Mutational analysis of a minibinder against a Psychrobacter peptidase C-terminal domain protein

The binder covered a target surface made of several strands, a short helix and an acidic loop, with hydrophobic side chains lying beside exposed backbone groups. The target was the peptidase C-terminal archaeal/bacterial domain-containing protein of Psychrobacter sp. FDAARGOS_221, and the binder was a helical protein of 94 residues.

Target sequence: MKPLKQLAALAALMIAMPFAQASVYSEIEDSDAALAGQGFYPSHDEDGTGALAENEEKLTEFVLTRNETYMFTAVCDDDCTDIDLYVYDDNGQLIELDDEDDDFPIVGFTAEYSGSYYAEVTMYECATKYCGYIVRAYKEAQLGY

Starting binder sequence: MDIKFMRIIIKKAIRLNKSLKEAIEILKSADSGDEEEVKKIREKAKIRINQVKFFLKLIERFLSSGDLSDEEYKKLTEARREMEELIEEWEKIQ

Folding the sequences together gives this model.
Amino acid sequence: MKPLKQLAALAALMIAMPFAQASVYSEIEDSDAALAGQGFYPSHDEDGTGALAENEEKLTEFVLTRNETYMFTAVCDDDCTDIDLYVYDDNGQLIELDDEDDDFPIVGFTAEYSGSYYAEVTMYECATKYCGYIVRAYKEAQLGY
Amino acid sequence: MDIKFMRIIIKKAIRLNKSLKEAIEILKSADSGDEEEVKKIREKAKIRINQVKFFLKLIERFLSSGDLSDEEYKKLTEARREMEELIEEWEKIQ
Repeated sequence: MKPLKQLAALAALMIAMPFAQASVYSEIEDSDAALAGQGFYPSHDEDGTGALAENEEKLTEFVLTRNETYMFTAVCDDDCTDIDLYVYDDNGQLIELDDEDDDFPIVGFTAEYSGSYYAEVTMYECATKYCGYIVRAYKEAQLGY
Repeated sequence: MDIKFMRIIIKKAIRLNKSLKEAIEILKSADSGDEEEVKKIREKAKIRINQVKFFLKLIERFLSSGDLSDEEYKKLTEARREMEELIEEWEKIQ
């Protein structure tokens, strides 16, 4: 009886405490569902994740395959109202951007080479000292998958 | 289909088309003396044309669905038409 109560208390505490983390996880789940409806599925085991203050930015490397079509989305927590997304090639040339004043930037393109691309997230509006974010790459499913 | 996502794409498409249209109008009338500003506008417009071409494919997928309200159908077809026109105008000034 005591071990079960301890497990239940730990589980309840883990679920109840990370409200800001739950918001980011809910947002990335919504992103996954939206992109799946367009035939795009997460293409990498690792995302760009972290926390940024206003006017901070972070680059995340994604290795892509030539001639595959990708979408990138970024999401952030409930305290964030404006986050931007830029994608650069391995020469630093800007490929795509979504700098609209919203909290769900979306870009898409077909990779022209196999190799490194860099997704930059810029936190423009965060009501707290730091806001959490996730940037995820999605690849278009080929016919017959 | 995700109706919430479709509405986000419509909103982004309208803003993208407006931004690109403004850039193309500037580039058409580029008899100002500001070559560096024109170059920056042209480079960003090249990127935005690629975004327009990508969003056009998403919009075409939404239009092939049978679940659209009359208002959503109208907004998607208007955005598509404007995107097609912007691509044509861009090609004329290359």

All structures and changes in binding were computed, and none was checked by experiment. Each variant was made from and compared with the current lead, initially the starting design. Mutations always refer to the binder.

The first variant combined K12W in helix 1 with I47F, Q51M and R61L in helix 2. K12 had formed salt bridges with target D98 and D102, and R61 with target E140. I47 had rested on target L94 and L97, and Q51 had hydrogen-bonded to the L97 backbone. Predicted binding was greatly reduced, and the binder could not be placed reliably. Losing charge pairing with an acidic surface was a plausible cause, although no mutation was isolated.

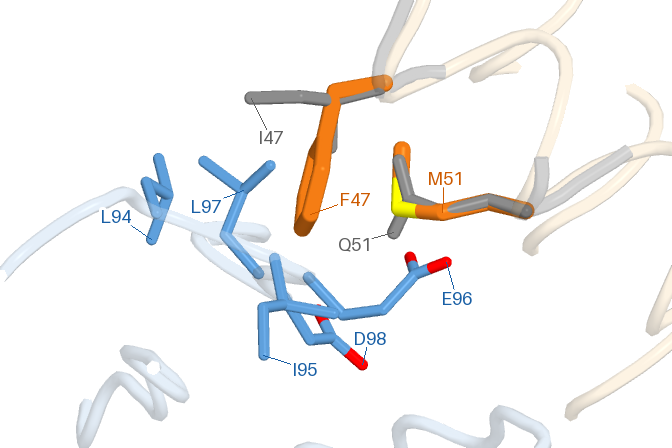
I47F and Q51M, overlaid on the earlier pose near target L94 to D98, with old side chains gray, new ones orange and target residues blue. In every panel, a dashed line is a polar contact in that particular model; only those that persist from model to model count as bonds in the text.

K4S, F54I, F55Y and R61K were applied together. F54 had lain against target M71 and G108, and R61 had engaged target Q38 and E140, whereas K4 only grazed target D30 and F55 had no lasting contact. This variant ranked far worse and gave no well-defined complex. Replacing the flat ring of F54 or the branched, charged tip of R61 may have been responsible.

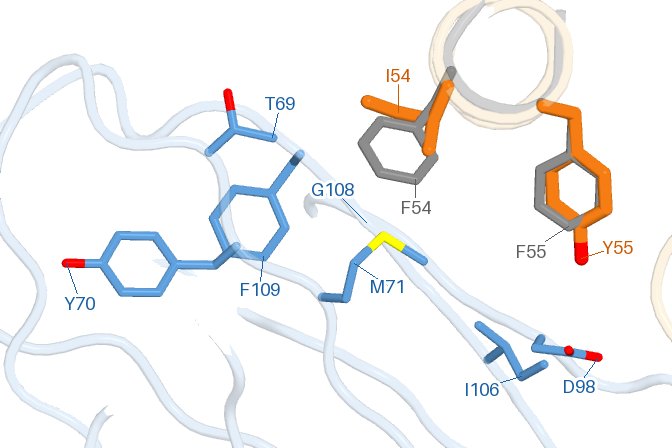
F54I and F55Y near target M71, I106 and G108.

I8F and I9Y changed helix 1 residues that had contacted target F104 and brushed target I106, respectively. The pair was computed to be strongly unfavorable. No dependable binding mode emerged, perhaps because adjacent aromatic rings crowded the helix away from the target.

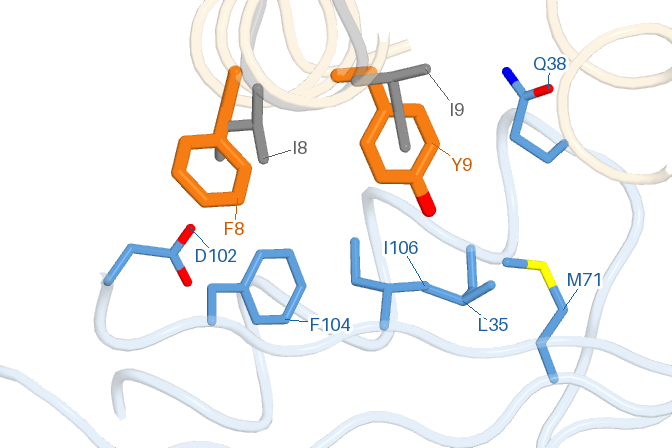
I8F and I9Y near target F104 and I106.

F62V replaced a helix 2 ring that had leaned on target Q38. It was predicted to weaken binding markedly. Valine scarcely reached Q38, and binder F5 lost target F104, although binder F54 gained target F109. A large side chain here probably helped seat the binder.

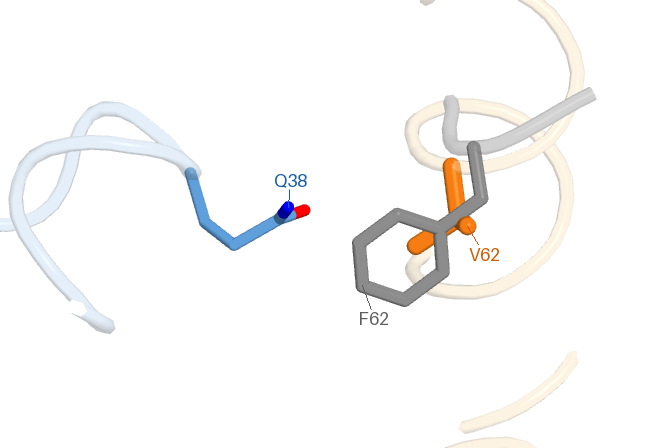
F62V beside target Q38.

D67E lengthened a loop residue that made no persistent target contact. Predicted binding was essentially unchanged, and the starting design remained the current lead. Glutamate kept the charge and likewise stayed clear of the target.

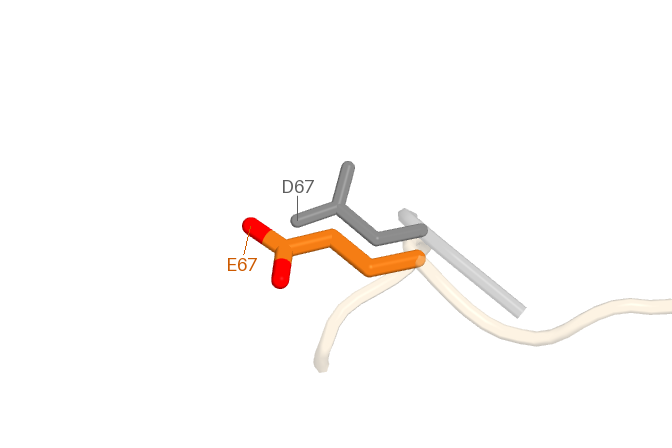
D67E in a binder loop.

E88A removed a charge from helix 3, away from the interface. The variant ranked better and became the current lead. A88 also made no contact, while binder R61 gained packing against target Q38 and binder R15 lost a salt bridge to target D101. These shifts did not clearly explain the gain, though alanine's preference for helices may have contributed.

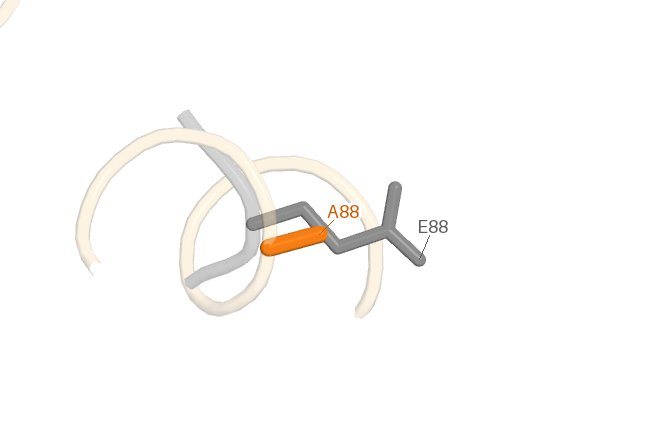
E88A in binder helix 3.

D2N and S19Y altered helix 1, where D2 had grazed target A34 and S19 had no stable partner on the target. Predicted binding was improved, and both were carried forward. N2 settled against A34, binder R48 gained packing on target L97, and Y19 stayed off the target. Neither mutation could be credited from this comparison.

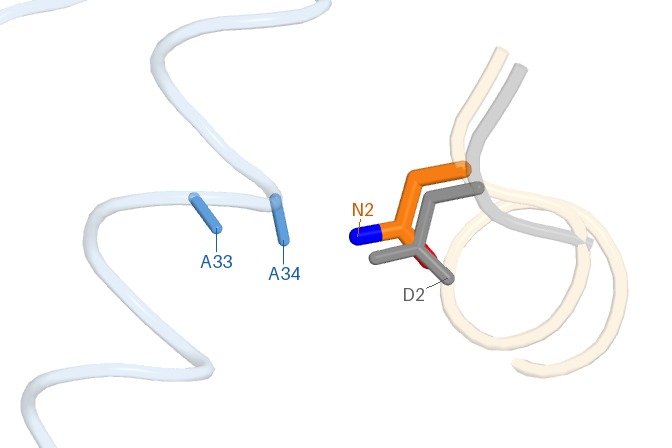
D2N near target A33 and A34.

Q51Y and F54N changed the middle of helix 2. Q51 had bonded to the backbone of target L97, and F54 had covered target F40, T69, M71 and G108. The combination was predicted to diminish binding severely, leaving no credible docked structure. Small, polar asparagine probably suited that largely hydrophobic patch poorly, and tyrosine may have added strain.

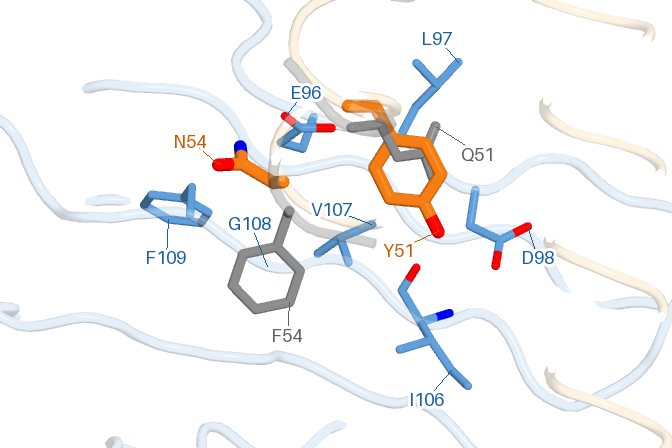
F54N and Q51Y, overlaid on the earlier pose near target E96, L97 and G108.

I8D put an acid in place of the isoleucine that touched target F104. It ranked worse. Aspartate made only marginal contact with the ring, suggesting a cost from lost hydrophobic packing and from negative charge near the acidic loop.

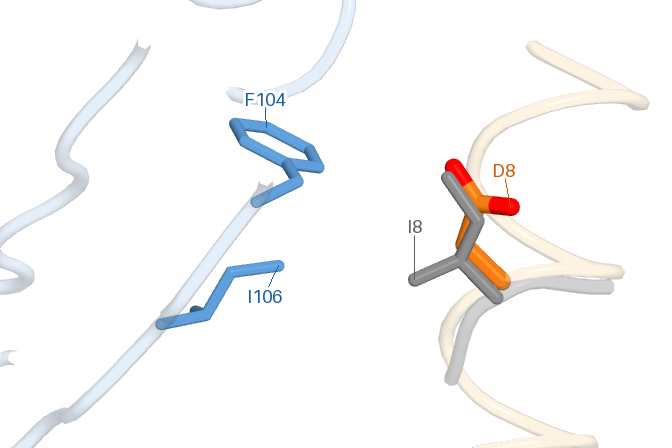
I8D near target F104 and I106.

F5L and I8A shortened side chains in helix 1. F5 had spanned target A34, L35, Q38, F104 and I106, sharing F104 with I8. The change was computed to be unfavorable. A8 still met F104, but L5 retained only A34 and L35, pointing to the lost ring as the likelier cause. New contacts from binder K4 to target E27 and F104 did not compensate.

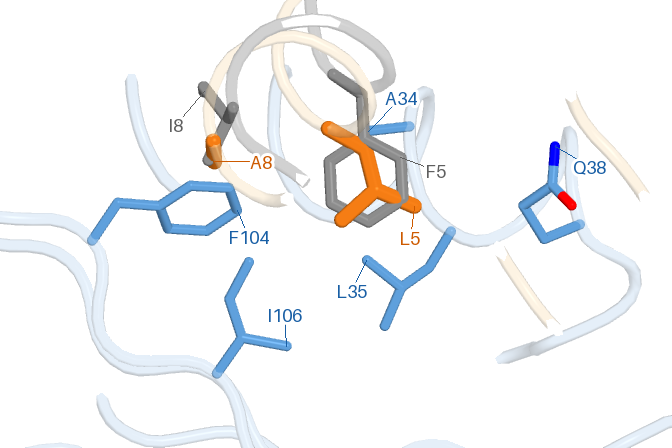
F5L and I8A near target A34, L35, Q38 and F104.

R61Q replaced the arginine that had paired with target E140, packed against target Q38 and bonded to its backbone. Predicted binding was about the same, and the mutation was not kept. Glutamine hydrogen-bonded to both backbone and side chain of Q38, while binder K57 took over the E140 salt bridge, apparently covering the loss.

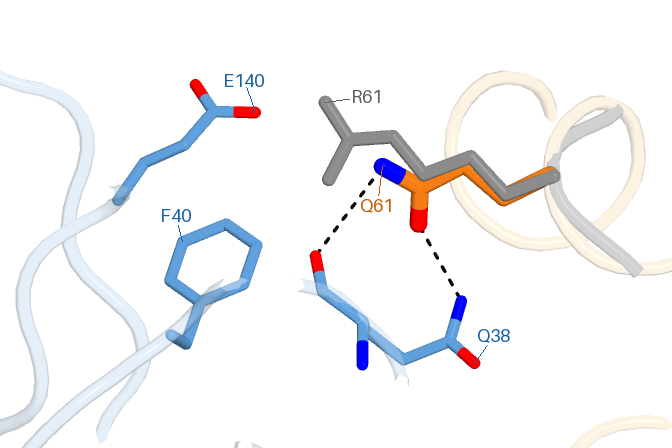
R61Q near target Q38, F40 and E140.

K4R, I8T, R48E and Q51N came as a set. K4 had skimmed target D30, I8 had touched target F104, R48 had paired with target D99, and Q51 had bonded to the backbone of target L97. The variant ranked level with the current lead, which was retained. R4 formed a salt bridge with D30, and N51 kept the backbone bond and added one to target E96. These gains may have offset looser packing by T8 and repulsion between E48 and D99.

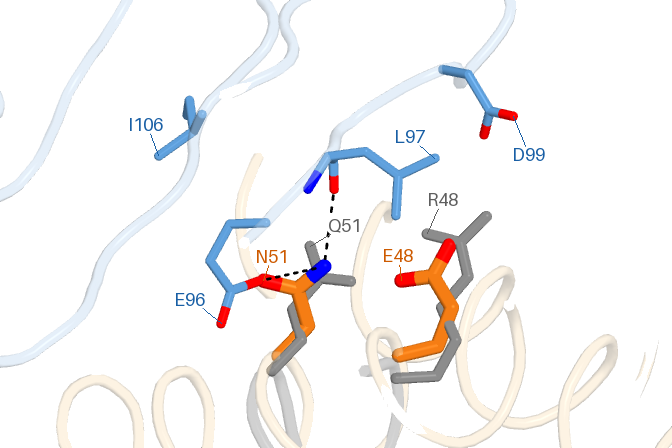
R48E and Q51N near target E96, L97 and D99.

I3V, R15A and L20I in helix 1 were combined with Q51H. I3 and L20 had lacked regular target contacts, R15 had formed salt bridges in the acidic loop around target E100, and Q51 had bonded to target L97. The set was predicted to strengthen binding and became the current lead. H51 packed against target E96 and made hydrogen bonds involving backbone with target E96, L97 and I106. Binder F54 and F55 gained target F109 and I106, respectively, while A15 hardly reached E100 and V3 and I20 stayed out of contact. Histidine bridging two target strands was the likeliest benefit, though it was not isolated here.

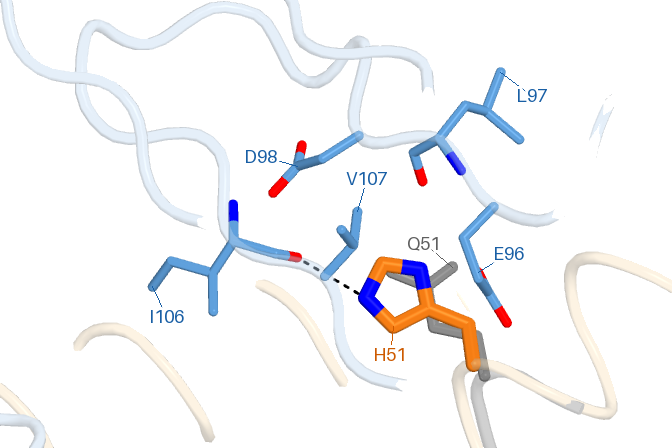
Q51H near target E96, L97 and I106.

E91N neutralized a helix 3 residue outside the interface. It was computed to be roughly neutral and was not adopted. N91 remained remote from the target, and a new contact between binder I47 and target L97 brought no evident advantage.

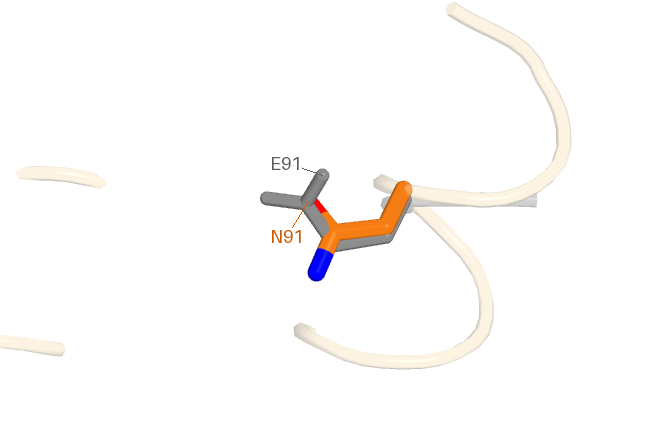
E91N in binder helix 3.

F5L, I8M, I9V and L58Y were introduced together. F5 had linked the target's helix to its F104 and I106, I8 had touched F104, I9 had grazed I106, and L58 had sat on target Q38 and M71. Predicted binding was sharply reduced. M8 reached target D102 and F104, and Y58 engaged target F40 and E140, but L5 held only target A34 and V9 lost contact. Binder H51 lost its bond to I106, and binder F54 and F55 lost target F40 and I106, respectively. The binder appeared to have shifted, trading central contacts for peripheral salt bridges to target D99 and E100.

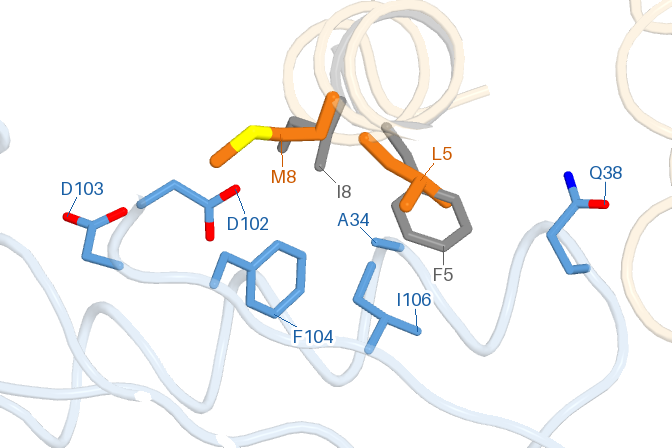
F5L and I8M near target A34, D102 and F104, with the old binder overlaid on the new pose.

H51Y enlarged the residue that connected target E96, L97 and I106. The variant ranked far worse. Tyrosine kept the E96 and I106 bonds and touched target V107, but the L97 bond disappeared, as did packing of binder F55 on I106. The larger ring probably could not reproduce histidine's hydrogen bonding to both strands.

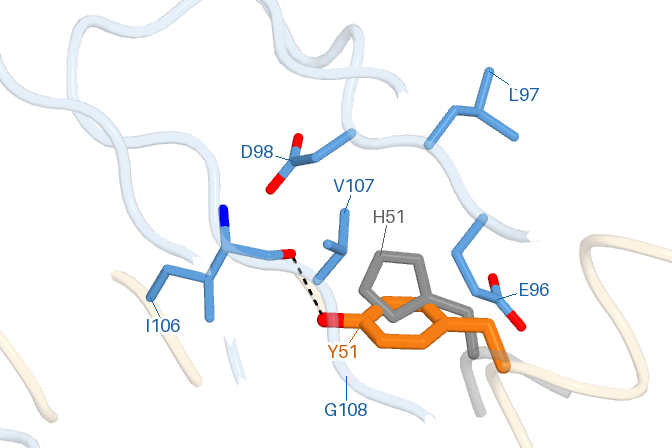
H51Y near target E96, L97, I106 and V107.

N2D restored the original residue at a position that, in the current lead, only brushed target A33. Predicted binding was effectively unchanged, so N2 stayed. D2 rested on target A34. This tolerance hinted that the earlier paired gain owed something to S19Y, although the surrounding sequence had since changed.

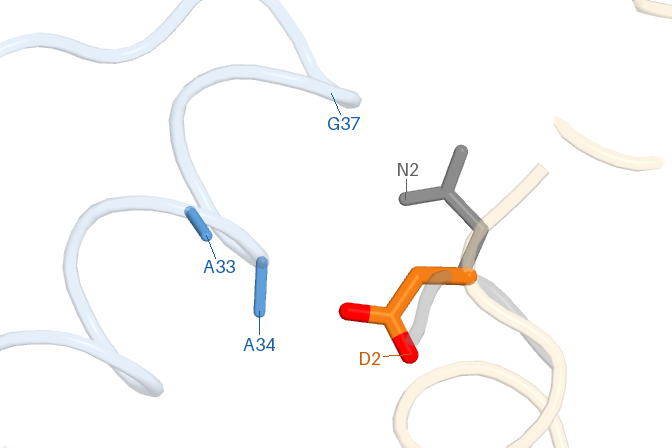
N2D near target A33, A34 and G37.

The best design carried D2N, I3V, R15A, S19Y, L20I, Q51H and E88A. It ranked far better than the starting design, and its interface was predicted with confidence.

Final binder sequence: MNVKFMRIIIKKAIALNKYIKEAIEILKSADSGDEEEVKKIREKAKIRINHVKFFLKLIERFLSSGDLSDEEYKKLTEARREMEELIAEWEKIQ

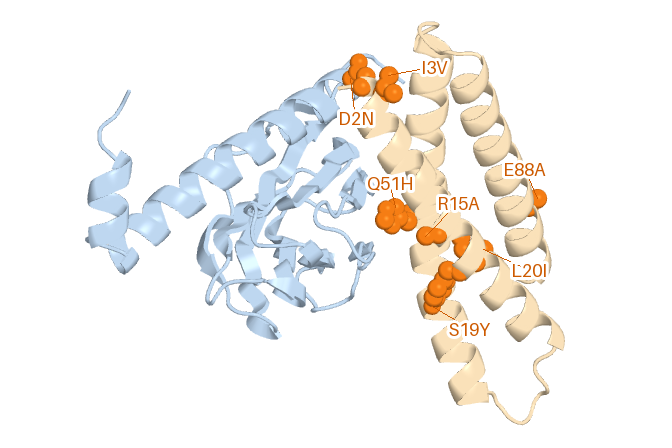
The final complex, with the target pale blue, the binder pale orange and side chains that differ from the start as orange spheres.

Overall, the predictions favored aromatic and aliphatic packing around a compact hydrogen-bonding residue. On binder helix 1, this meant F5 spanning the target's helix and F104, an uncharged residue of modest size at position 8, and positive K12 facing target D98 and D102. On helix 2, it meant H51 bonding to the target's strand backbones, F54 over the patch around target M71, and L58 and F62 against target Q38, supported by binder I47, R48 and F55. Binder position 61 accepted arginine or glutamine, and the salt bridges of binder R15 appeared dispensable. Single mutations argued against aspartate at position 8, tyrosine at 51 and valine at 62. Combined mutations argued, less directly, against shrinking F5 or F54, placing aromatic rings at both 8 and 9, or exchanging the polar contacts at 12, 51 and 61 for hydrophobic ones.